# A nanobody against a Brevibacillus GIY-YIG domain protein

A tryptophan stood out at this site, its broad aromatic ring set in a helix beside a lysine and an arginine. A second helical stretch and a strand bearing glutamates made up most of the remaining surface. The target was a GIY-YIG domain-containing protein from Brevibacillus, and the binder was a nanobody. All structures and binding effects here came from computation, not experiment.

Target sequence: MKNCRRSISEDAIPSHKSHFVYILVCRDESLYTGYTTELARRLRAHNEGKGAKYTRGRGPVELLYWEEGEDRSWGLKREEAIKRLTRRQKEELIGGVPCE

Starting nanobody: QLQLVESGGGLVQPGGSLRLSCEASGFTVEIFAMGWYRQAPGKQRELVAFIAFGDKTDYADSVKGRFTISRDNAKNTVYLQMNSLRPEDTAIYYCAKHHPPGGANLRGGLAYWGKGTPVTVSS

The predicted pose of the binder on its target:
Amino acid sequence: MKNCRRSISEDAIPSHKSHFVYILVCRDESLYTGYTTELARRLRAHNEGKGAKYTRGRGPVELLYWEEGEDRSWGLKREEAIKRLTRRQKEELIGGVPCE
Amino acid sequence: QLQLVESGGGLVQPGGSLRLSCEASGFTVEIFAMGWYRQAPGKQRELVAFIAFGDKTDYADSVKGRFTISRDNAKNTVYLQMNSLRPEDTAIYYCAKHHPPGGANLRGGLAYWGKGTPVTVSS
């Protein structure tokens, strides 16, 4: 069974300020993990070439996953934990949906 | 291949204790929320205890002060310590994997369940 990843629709992306950890897929299929307080604004910055050094030149990017947490300390710890994951583990966290 | 294997159930007298174990394979328990559920015959499966990333826990009111959820990330295992057991705690106990809140899998909303371990509290 083939896993399908689908980007999160723009309408489902939170626009409020909070603490978010997220995973993007880049044009070259690489995954990028980040932390932000304004997820929608951060995603636009990545796609306008104003995001992180890693994602510049690898656009367009698509949001595959996000979490919301209580504070910055949670966000930084969670970001670090996700960055330590292998690609397979990141995909298990994203929760691939079988095609068909 | 994802797998959750519960163990540690059995027959115990009222007031007794049991420790349930849930060994996970195919995924890393540390990065997910994990839970214990139970189902008595003829009843709906209910959440008993929950442990989130960073070891934040929550419990059903009926078990608070008696049950403790914990995990050992090195063993990829979740535990439920059950003390002061009562006949109404009799059920099949299931370990479950939860996705974190905030849209981790907006399309699937997945709870993955083990096969369960039976617990009987009887004289």
């Amino acid at each position: 069974m083939k896993n399908c990843r689908r980007s999160i629709s723009e309408d489902a992306i939170p626009s409020h300020k909070s603490h978010f950890v997220y995973i993007l897929v880049c044009r070259d299929e690489s995954l990028y993990t980040g932390y932000t307080t304004e997820l929608a604004r951060r995603l636009r910055a990545h796609n306008e070439g104003k995001g992180a050094k890693y994602t510049r030149g690898r656009g367009p990017v698509e949001l595959l996953y996000w979490e919301e947490g209580e504070d910055r300390s949670w966000g930084l710890k969670r970001e670090e934990a996700i960055k330590r994951l292998t690609r397979r583990q990141k995909e298990e966290l994203i929760g691939g949906v079988p095609c068909e | 291949q994802l797998q959750l294997v519960e163990s540690g159930g059995g027959l115990v007298q009222p007031g007794g204790s049991l420790r349930l174990s849930c060994e996970a394979s195919g995924f890393t328990v540390e990065i997910f929320a994990m839970g214990w559920y139970r189902q008595a015959p003829g009843k709906q499966r209910e959440l008993v205890a929950f442990i989130a990333f960073g070891d934040k826990t929550d419990y059903a009111d009926s078990v608070k002060g008696r049950f403790t959820i914990s995990r050992d990330n090195a063993k990829n295992t979740v535990y439920l310590q059950m003390n002061s057991l009562r006949p109404e705690d009799t059920a099949i106990y299931y370990c479950a994997k939860h996705h974190p809140p905030g849209g981790a899998n907006l399309r699937g909303g997945l709870a993955y369940w083990g096969k369960g371990t039976p617990v009987t509290v009887s004289s």

Numbering runs sequentially along each chain, without an antibody scheme, and residues belong to the nanobody unless marked as the target's.

Initially, in the CDR1 loop, T28 and I31 made backbone hydrogen bonds to target E92 and R78, respectively. I31 also lay against target L85 and L93, and F32 against target E92 and L93. In CDR2, F53 nestled among target W74, K77, R78 and A81, while K56 formed a salt bridge with target E70. In CDR3, P100 rested on target E67.

Each mutant was built on the baseline, the best design so far, and its mutations were carried forward only if it ranked higher.

## CDR3 and the target strand

Following P100G, N105S and R107G, the target was predicted to be bound worse than by the baseline. Only P100 had held a steady contact, with target E67, and the mutant could not be placed reliably. The added glycines may have loosened CDR3, but no single mutation could be blamed.

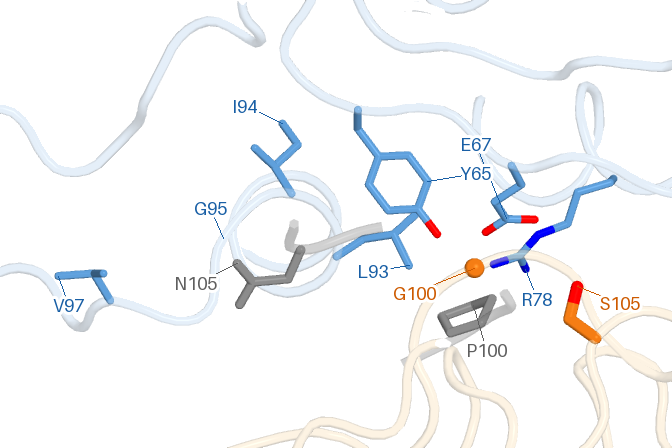
P100G and N105S near target Y65, E67, R78 and L93, with old side chains gray, new ones orange and target residues blue. The close-ups each come from a single predicted structure, whose polar contacts are dashed; the text follows the consensus of the predictions, so the two can differ.

In the P100G and G103L mutant, predicted recognition of the target was poorer. The proline ring that met target E67 was again removed, while leucine replaced a glycine that had grazed target W66. No dependable pose emerged to show which change mattered.

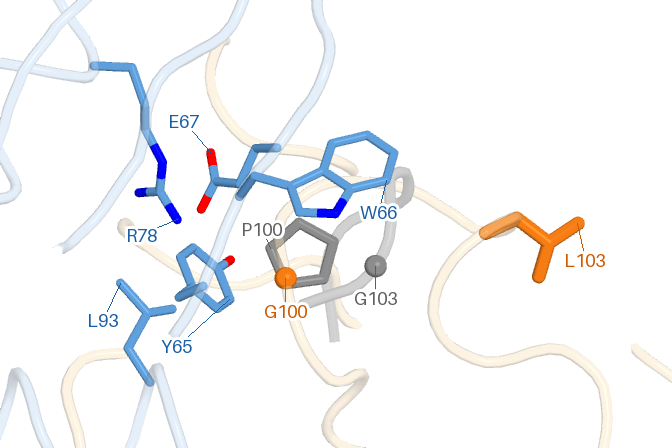
P100G and G103L near target Y65, W66 and E67.

Against the target, the A104L and R107G mutant was computed to perform on par with the baseline. A104 had only brushed target W66, and R107 had no regular partner, so perhaps there was little to lose. Where the larger leucine sat remained uncertain.

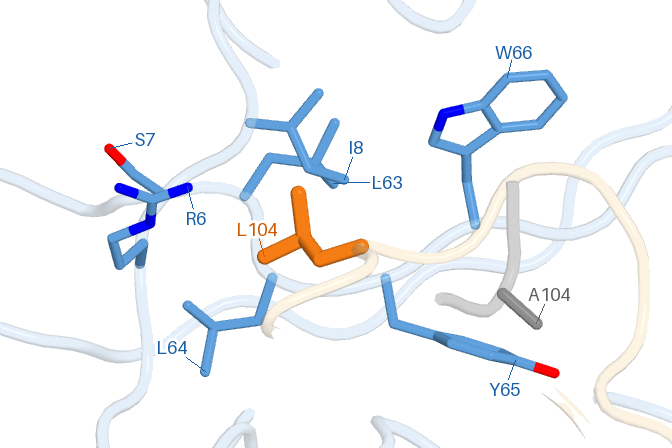
A104L laid onto the earlier pose, near target I8, Y65 and W66.

## The phenylalanines and the target helices

The computed binding call for F32I and G103Y was a loss. F32 had covered target E92 and L93, whereas G103 had scarcely reached target W66. A branched isoleucine may have been a poor substitute for the flat ring, but the pose was unresolved and the new tyrosine could also have been responsible.

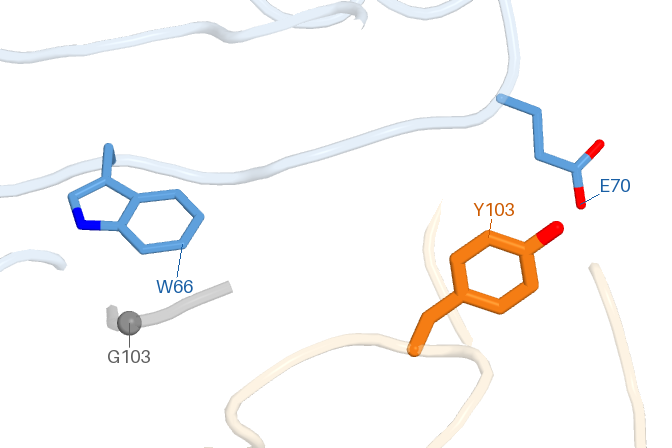
G103Y laid onto the earlier pose, near target W66 and E70.

With F53I and N105V, binding was expected to be weaker than the baseline's. F53 had fitted against target W74, K77, R78 and A81, while N105 had no lasting contact. Lysine and arginine have long hydrocarbon stems on which a ring can lie, so lost packing was a plausible cause, although the mutant had no trustworthy pose.

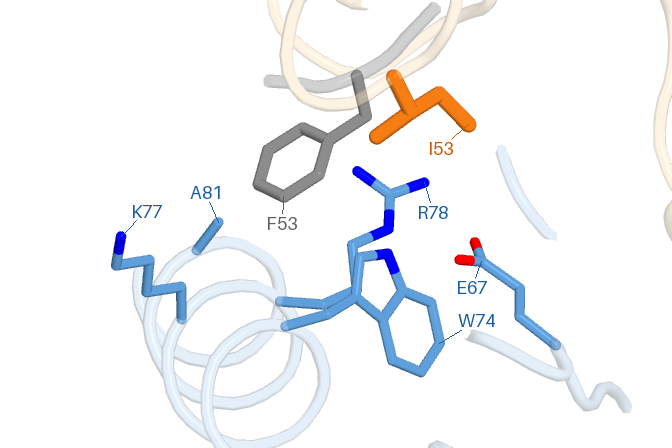
F53I laid onto the earlier pose, among target W74, K77, R78 and A81.

In the F53Q and A104I mutant, modelled recognition was poorer. A polar amide replaced the ring at the same helical patch, and isoleucine added bulk where A104 had skimmed target W66. Placement was again uncertain. Both replacements of F53 suggested that the ring mattered, though neither was tested alone.

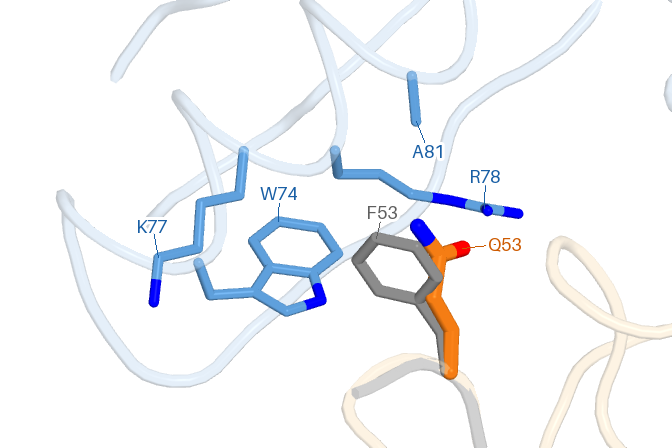
F53Q laid onto the earlier pose, among target W74, K77, R78 and A81.

## The flanks of CDR3 and the edge of CDR2

The P101V and R107N mutant performed on par with the baseline in the predictions. P101 had lightly touched target E67 and E68, and in a shifted pose valine touched target W66 and E67 just as lightly. Position 107 stayed unengaged, so one marginal contact had simply been traded for another.

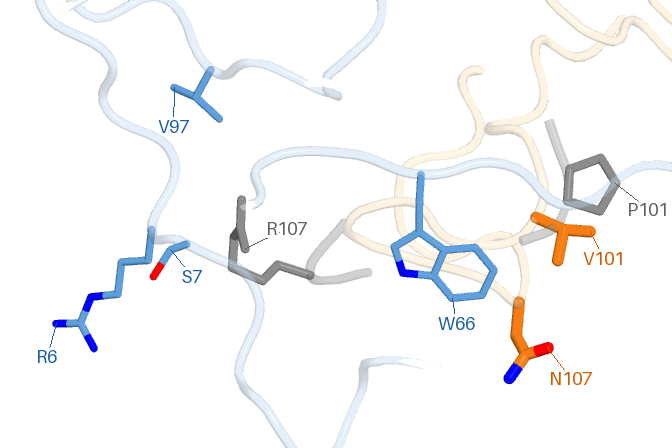
P101V and R107N with target R6, S7, W66 and V97.

For K97R and R107L, the predicted binding call was no change. Arginine preserved the positive charge of K97, which had just reached target E92, and leucine replaced an arginine with no steady partner. The model could not settle on a pose, leaving any new contacts unknown.

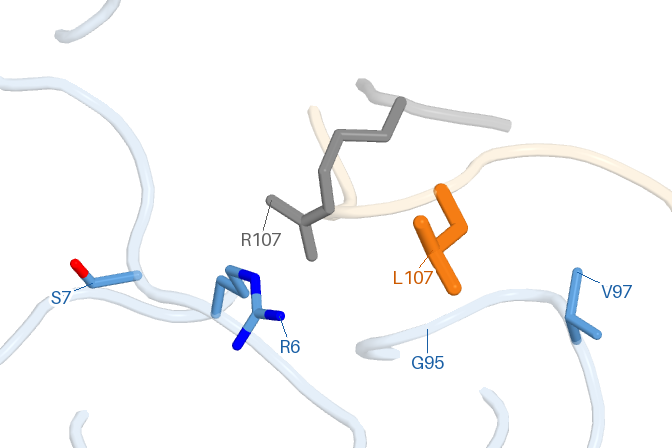
R107L with target R6, S7, G95 and V97.

Following G54E, H99Q and P100G, the target was predicted to be bound better, and this mutant became the baseline. The pose shifted, and E54 formed a salt bridge with target K77 where glycine had made no stable contact. H99 had grazed target E92 and G95, whereas Q99 hydrogen-bonded to the backbone of target E92. Position 100 gave up its packing on target E67 and only brushed target Y65.

The new polar contacts offered a reasonable explanation, since a carboxylate complements lysine and a glutamine amide can pair with exposed backbone. P100G had also appeared in two poorer mutants, and whether it helped here or was merely tolerated stayed open.

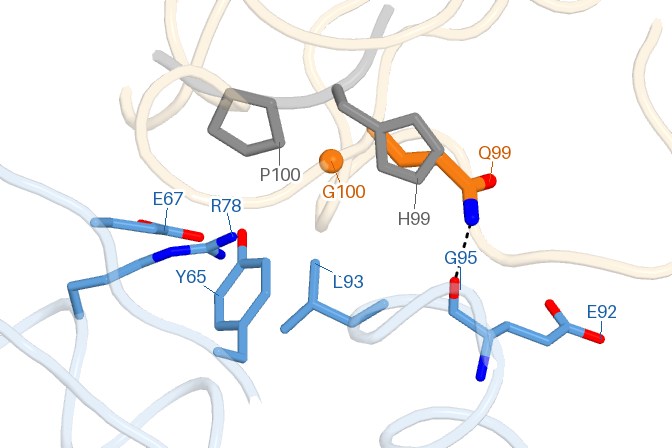
H99Q and P100G near target Y65, E67, E92 and L93.

## The tip of CDR3 and the strand edge

In the D58N, G103L and A104V mutant, predicted recognition was poorer than the new baseline's. Neither D58 in CDR2 nor G103 had held the target, and A104 had only skimmed target Y65 and E67. With no reliable pose for the mutant, the contacts did not explain the loss.

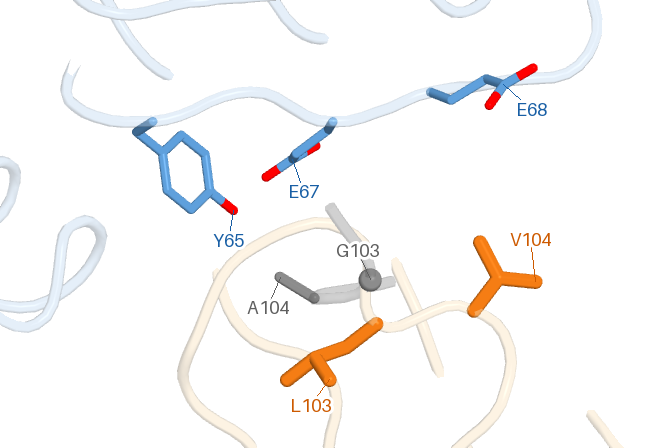
A104V and G103L laid onto the earlier pose, near target Y65, E67 and E68.

Against the target, the G103L and R107G mutant was computed to perform worse than the baseline. Neither original residue had a persistent contact, and the mutant's placement was unclear. Removing one glycine and adding another may have changed the shapes available to the loop.

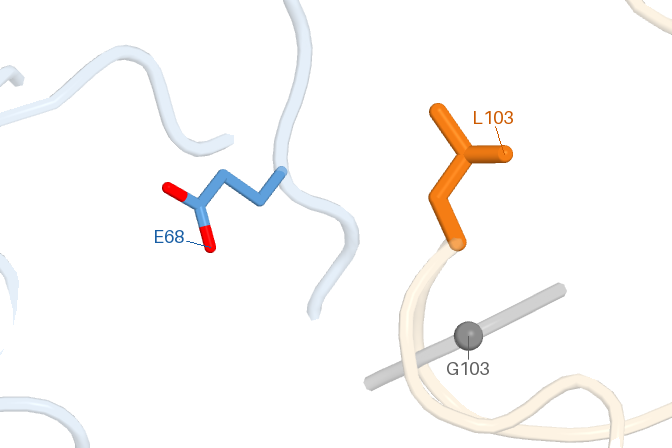
G103L laid onto the earlier pose, beside target E68.

The modelled binding call for G103L and A104V was a loss. Leucine, like the glycine before it, found no steady partner, and valine lost alanine's faint contact with target Y65 and E67. In this setting, the added hydrophobic surface apparently went unused.

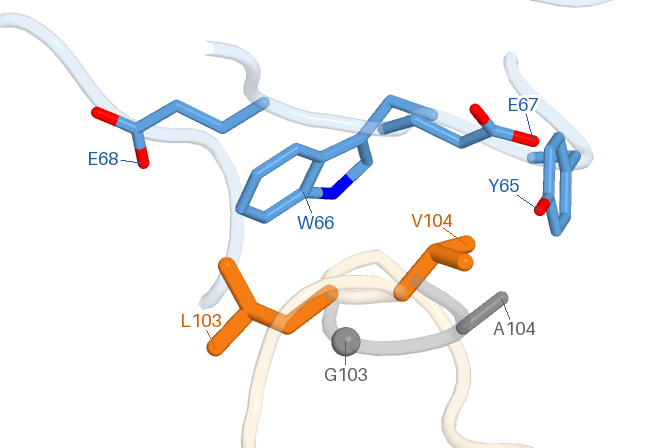
A104V and G103L near target Y65, W66, E67 and E68.

After A104V, N105G and R107G, the target was expected to be bound about as well as by the baseline. A104 had brushed target Y65 and E67, and N105 target E67, E68 and W74. The pose moved and none of the mutated positions engaged the target, suggesting that those glancing contacts were dispensable here.

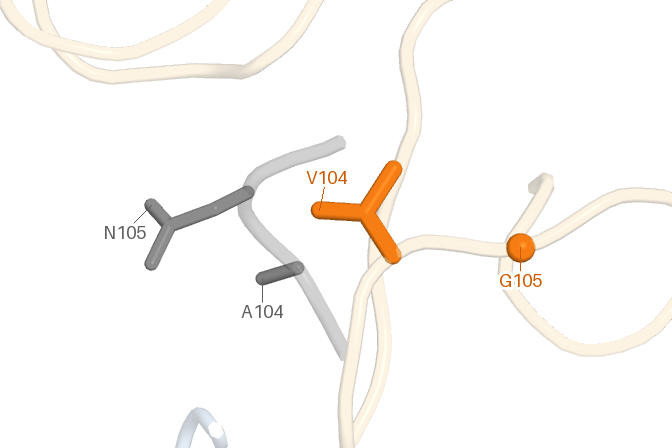
A104V and N105G, with the old binder laid onto the new pose.

In the G103L and L110T mutant, predicted recognition was better, and both mutations entered the baseline. L103 now lay against target E68, where glycine had lacked a partner, while position 110 made no steady contact before or after. Elsewhere, P101 gained packing on target I8, and G102 and A104 formed backbone-to-backbone hydrogen bonds with target E68.

A strand's edge can offer backbone groups to a suitably aligned loop. Every earlier mutant containing G103L had fared worse, so its value seemed to depend on its companions. L110T may have helped align CDR3, but it was never tested alone.

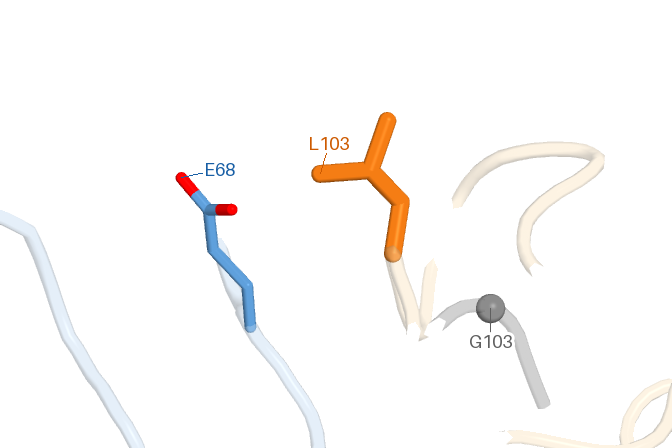
G103L beside target E68.

The Q99H and N105G mutant performed far worse than the baseline in the predictions. By then Q99 was hydrogen-bonded to the backbone of target L93, while N105 had no regular partner. No convincing pose was found. Because N105G had been tolerated in an earlier combination, the likelier cause was histidine failing to reproduce the flexible amide's hydrogen bond.

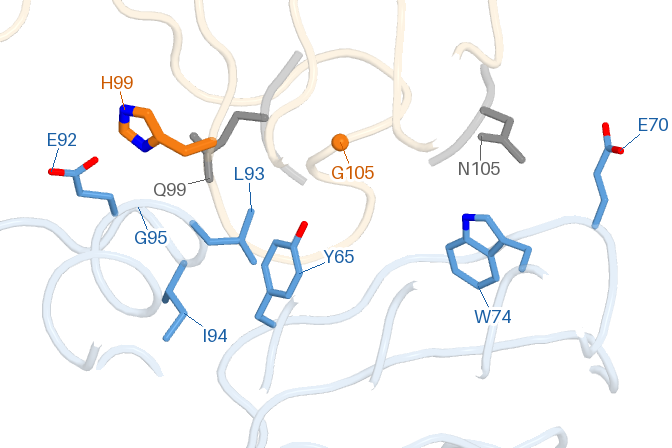
Q99H and N105G with target Y65, W74, E92 and L93.

The computed binding call for A104V and R107G was a gain, and both were carried forward. A104 had touched target W74 and bonded to the backbone of target E68; V104 instead packed against target E67. Position 107 remained unengaged. Valine may have suited the loop now that it lay along the strand, since earlier mutants containing A104V had brought no improvement, but a contribution from R107G could not be excluded.

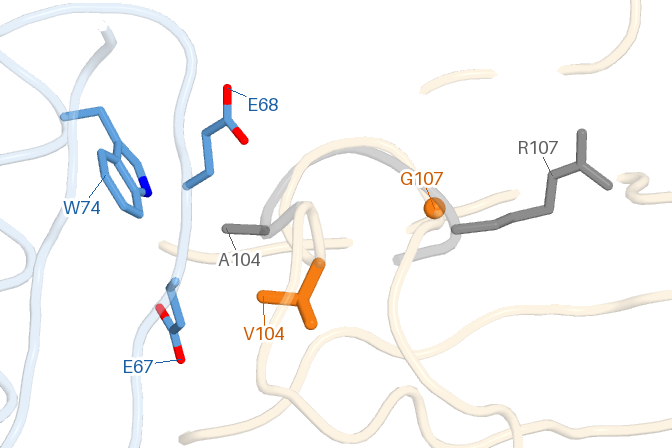
A104V and R107G with target E67, E68 and W74.

## Hydrophobic contacts across the three loops

Following F53L and L103D, predicted binding was far worse than the baseline's. F53 had spanned target K77, R78 and A81, but leucine retained only target R78. D103 hardly reached target E68, against which leucine had packed. Reduced coverage of the helix and repulsion between acidic side chains could both have contributed.

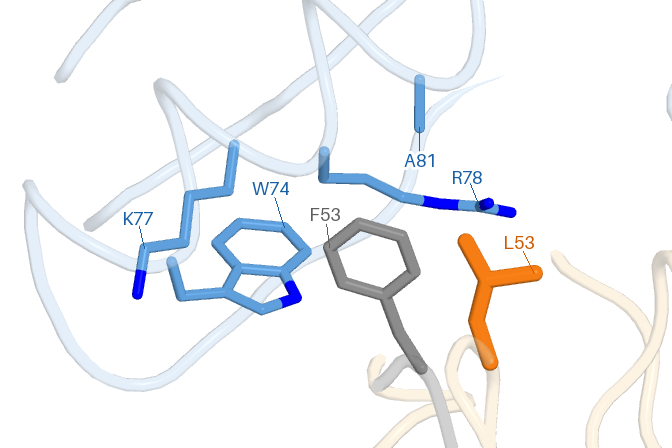
F53L among target W74, K77, R78 and A81.

In the I31Y and F32Y mutant, modelled recognition was far poorer. I31 had sat among target L85, Q89, E92 and L93, with a backbone hydrogen bond to target R78, and F32 had rested on target E92 and L93. This leucine-lined patch may have had little room for extra bulk or hydroxyl groups, although no dependable pose was available to show it.

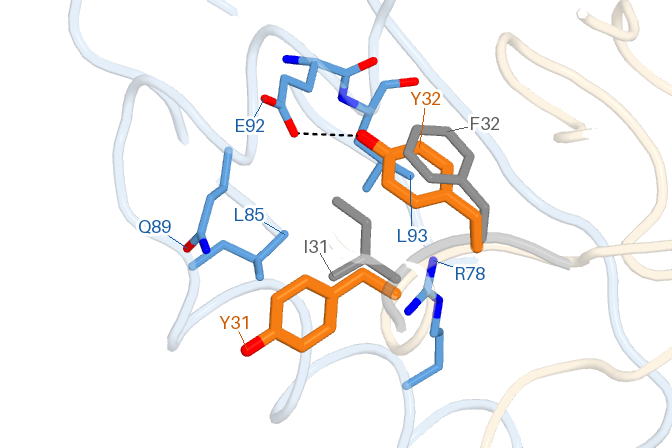
I31Y and F32Y among target R78, L85, Q89, E92 and L93.

Against the target, the F32N and L103Y mutant was predicted to perform far worse than the baseline. N32 kept only a trace of the ring's contact with target E92 and L93, and Y103 left target E68 to graze target W66. F27 gained packing on target E92, and K97 a hydrogen bond to that residue's backbone. However, Q99 lost its bond to target L93, P101 its packing on target W66, and G102 its backbone pairing with target E68. The disturbance appeared to have spread well beyond the mutated positions.

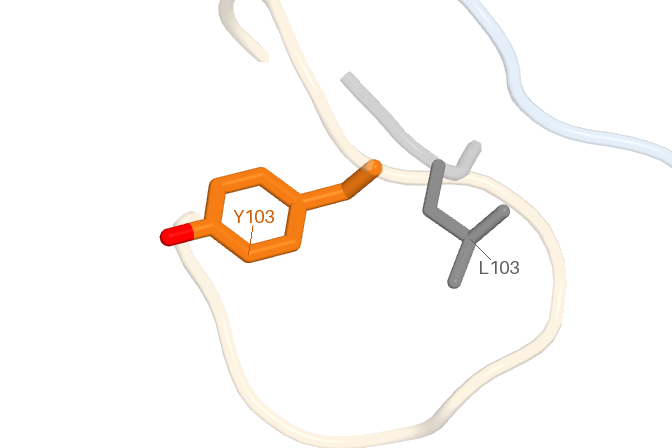
L103Y, with the old binder laid onto the new pose.

## The whole interface

The best design carried G54E, H99Q, P100G, G103L, A104V, R107G and L110T. It was predicted to bind far better than the starting nanobody, with moderate confidence in its modelled interface.

Final nanobody: QLQLVESGGGLVQPGGSLRLSCEASGFTVEIFAMGWYRQAPGKQRELVAFIAFEDKTDYADSVKGRFTISRDNAKNTVYLQMNSLRPEDTAIYYCAKHQGPGLVNLGGGTAYWGKGTPVTVSS

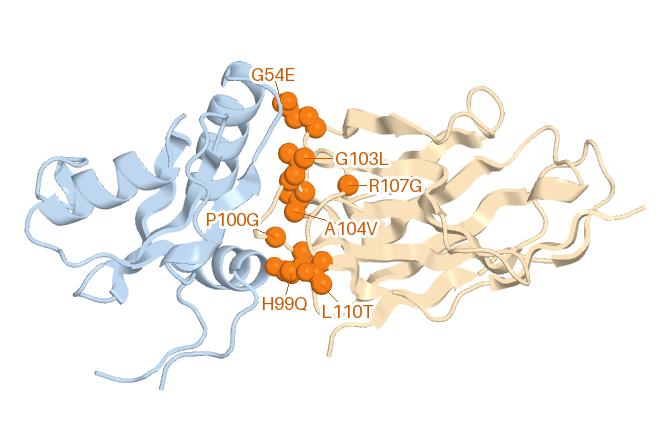
The final complex, with the target pale blue, the binder pale orange and side chains that differ from the start as orange spheres.

On the helices, the predictions favored keeping the original hydrophobic residues: the compact I31 among target L85, Q89, E92 and L93, the F32 ring on target E92 and L93, and the F53 ring across target K77, R78 and A81. Polar contacts surrounded them, with T28 bonded to target E92, the positive K56 paired with target E70, and the Q99 amide reaching the backbone of target L93. The salt bridge from E54 was not among the final contacts, so its lasting value was uncertain.

Along the strand, the predictions favored a CDR3 that combined backbone pairing with aliphatic side chains. G102 bonded to the backbone of target W66 and E68, while L103 and V104 lay against target E68 and E67, respectively. On either side, P101 met target I8 and W66, and N105 met target W74.

The predictions disfavored mutants that replaced either phenylalanine, enlarged I31, restored histidine at 99, or put aspartate or tyrosine at 103, although each of these changes was tested alongside another. They favored leucine at 103 and valine at 104 only when the rest of the loop brought those side chains against the target strand.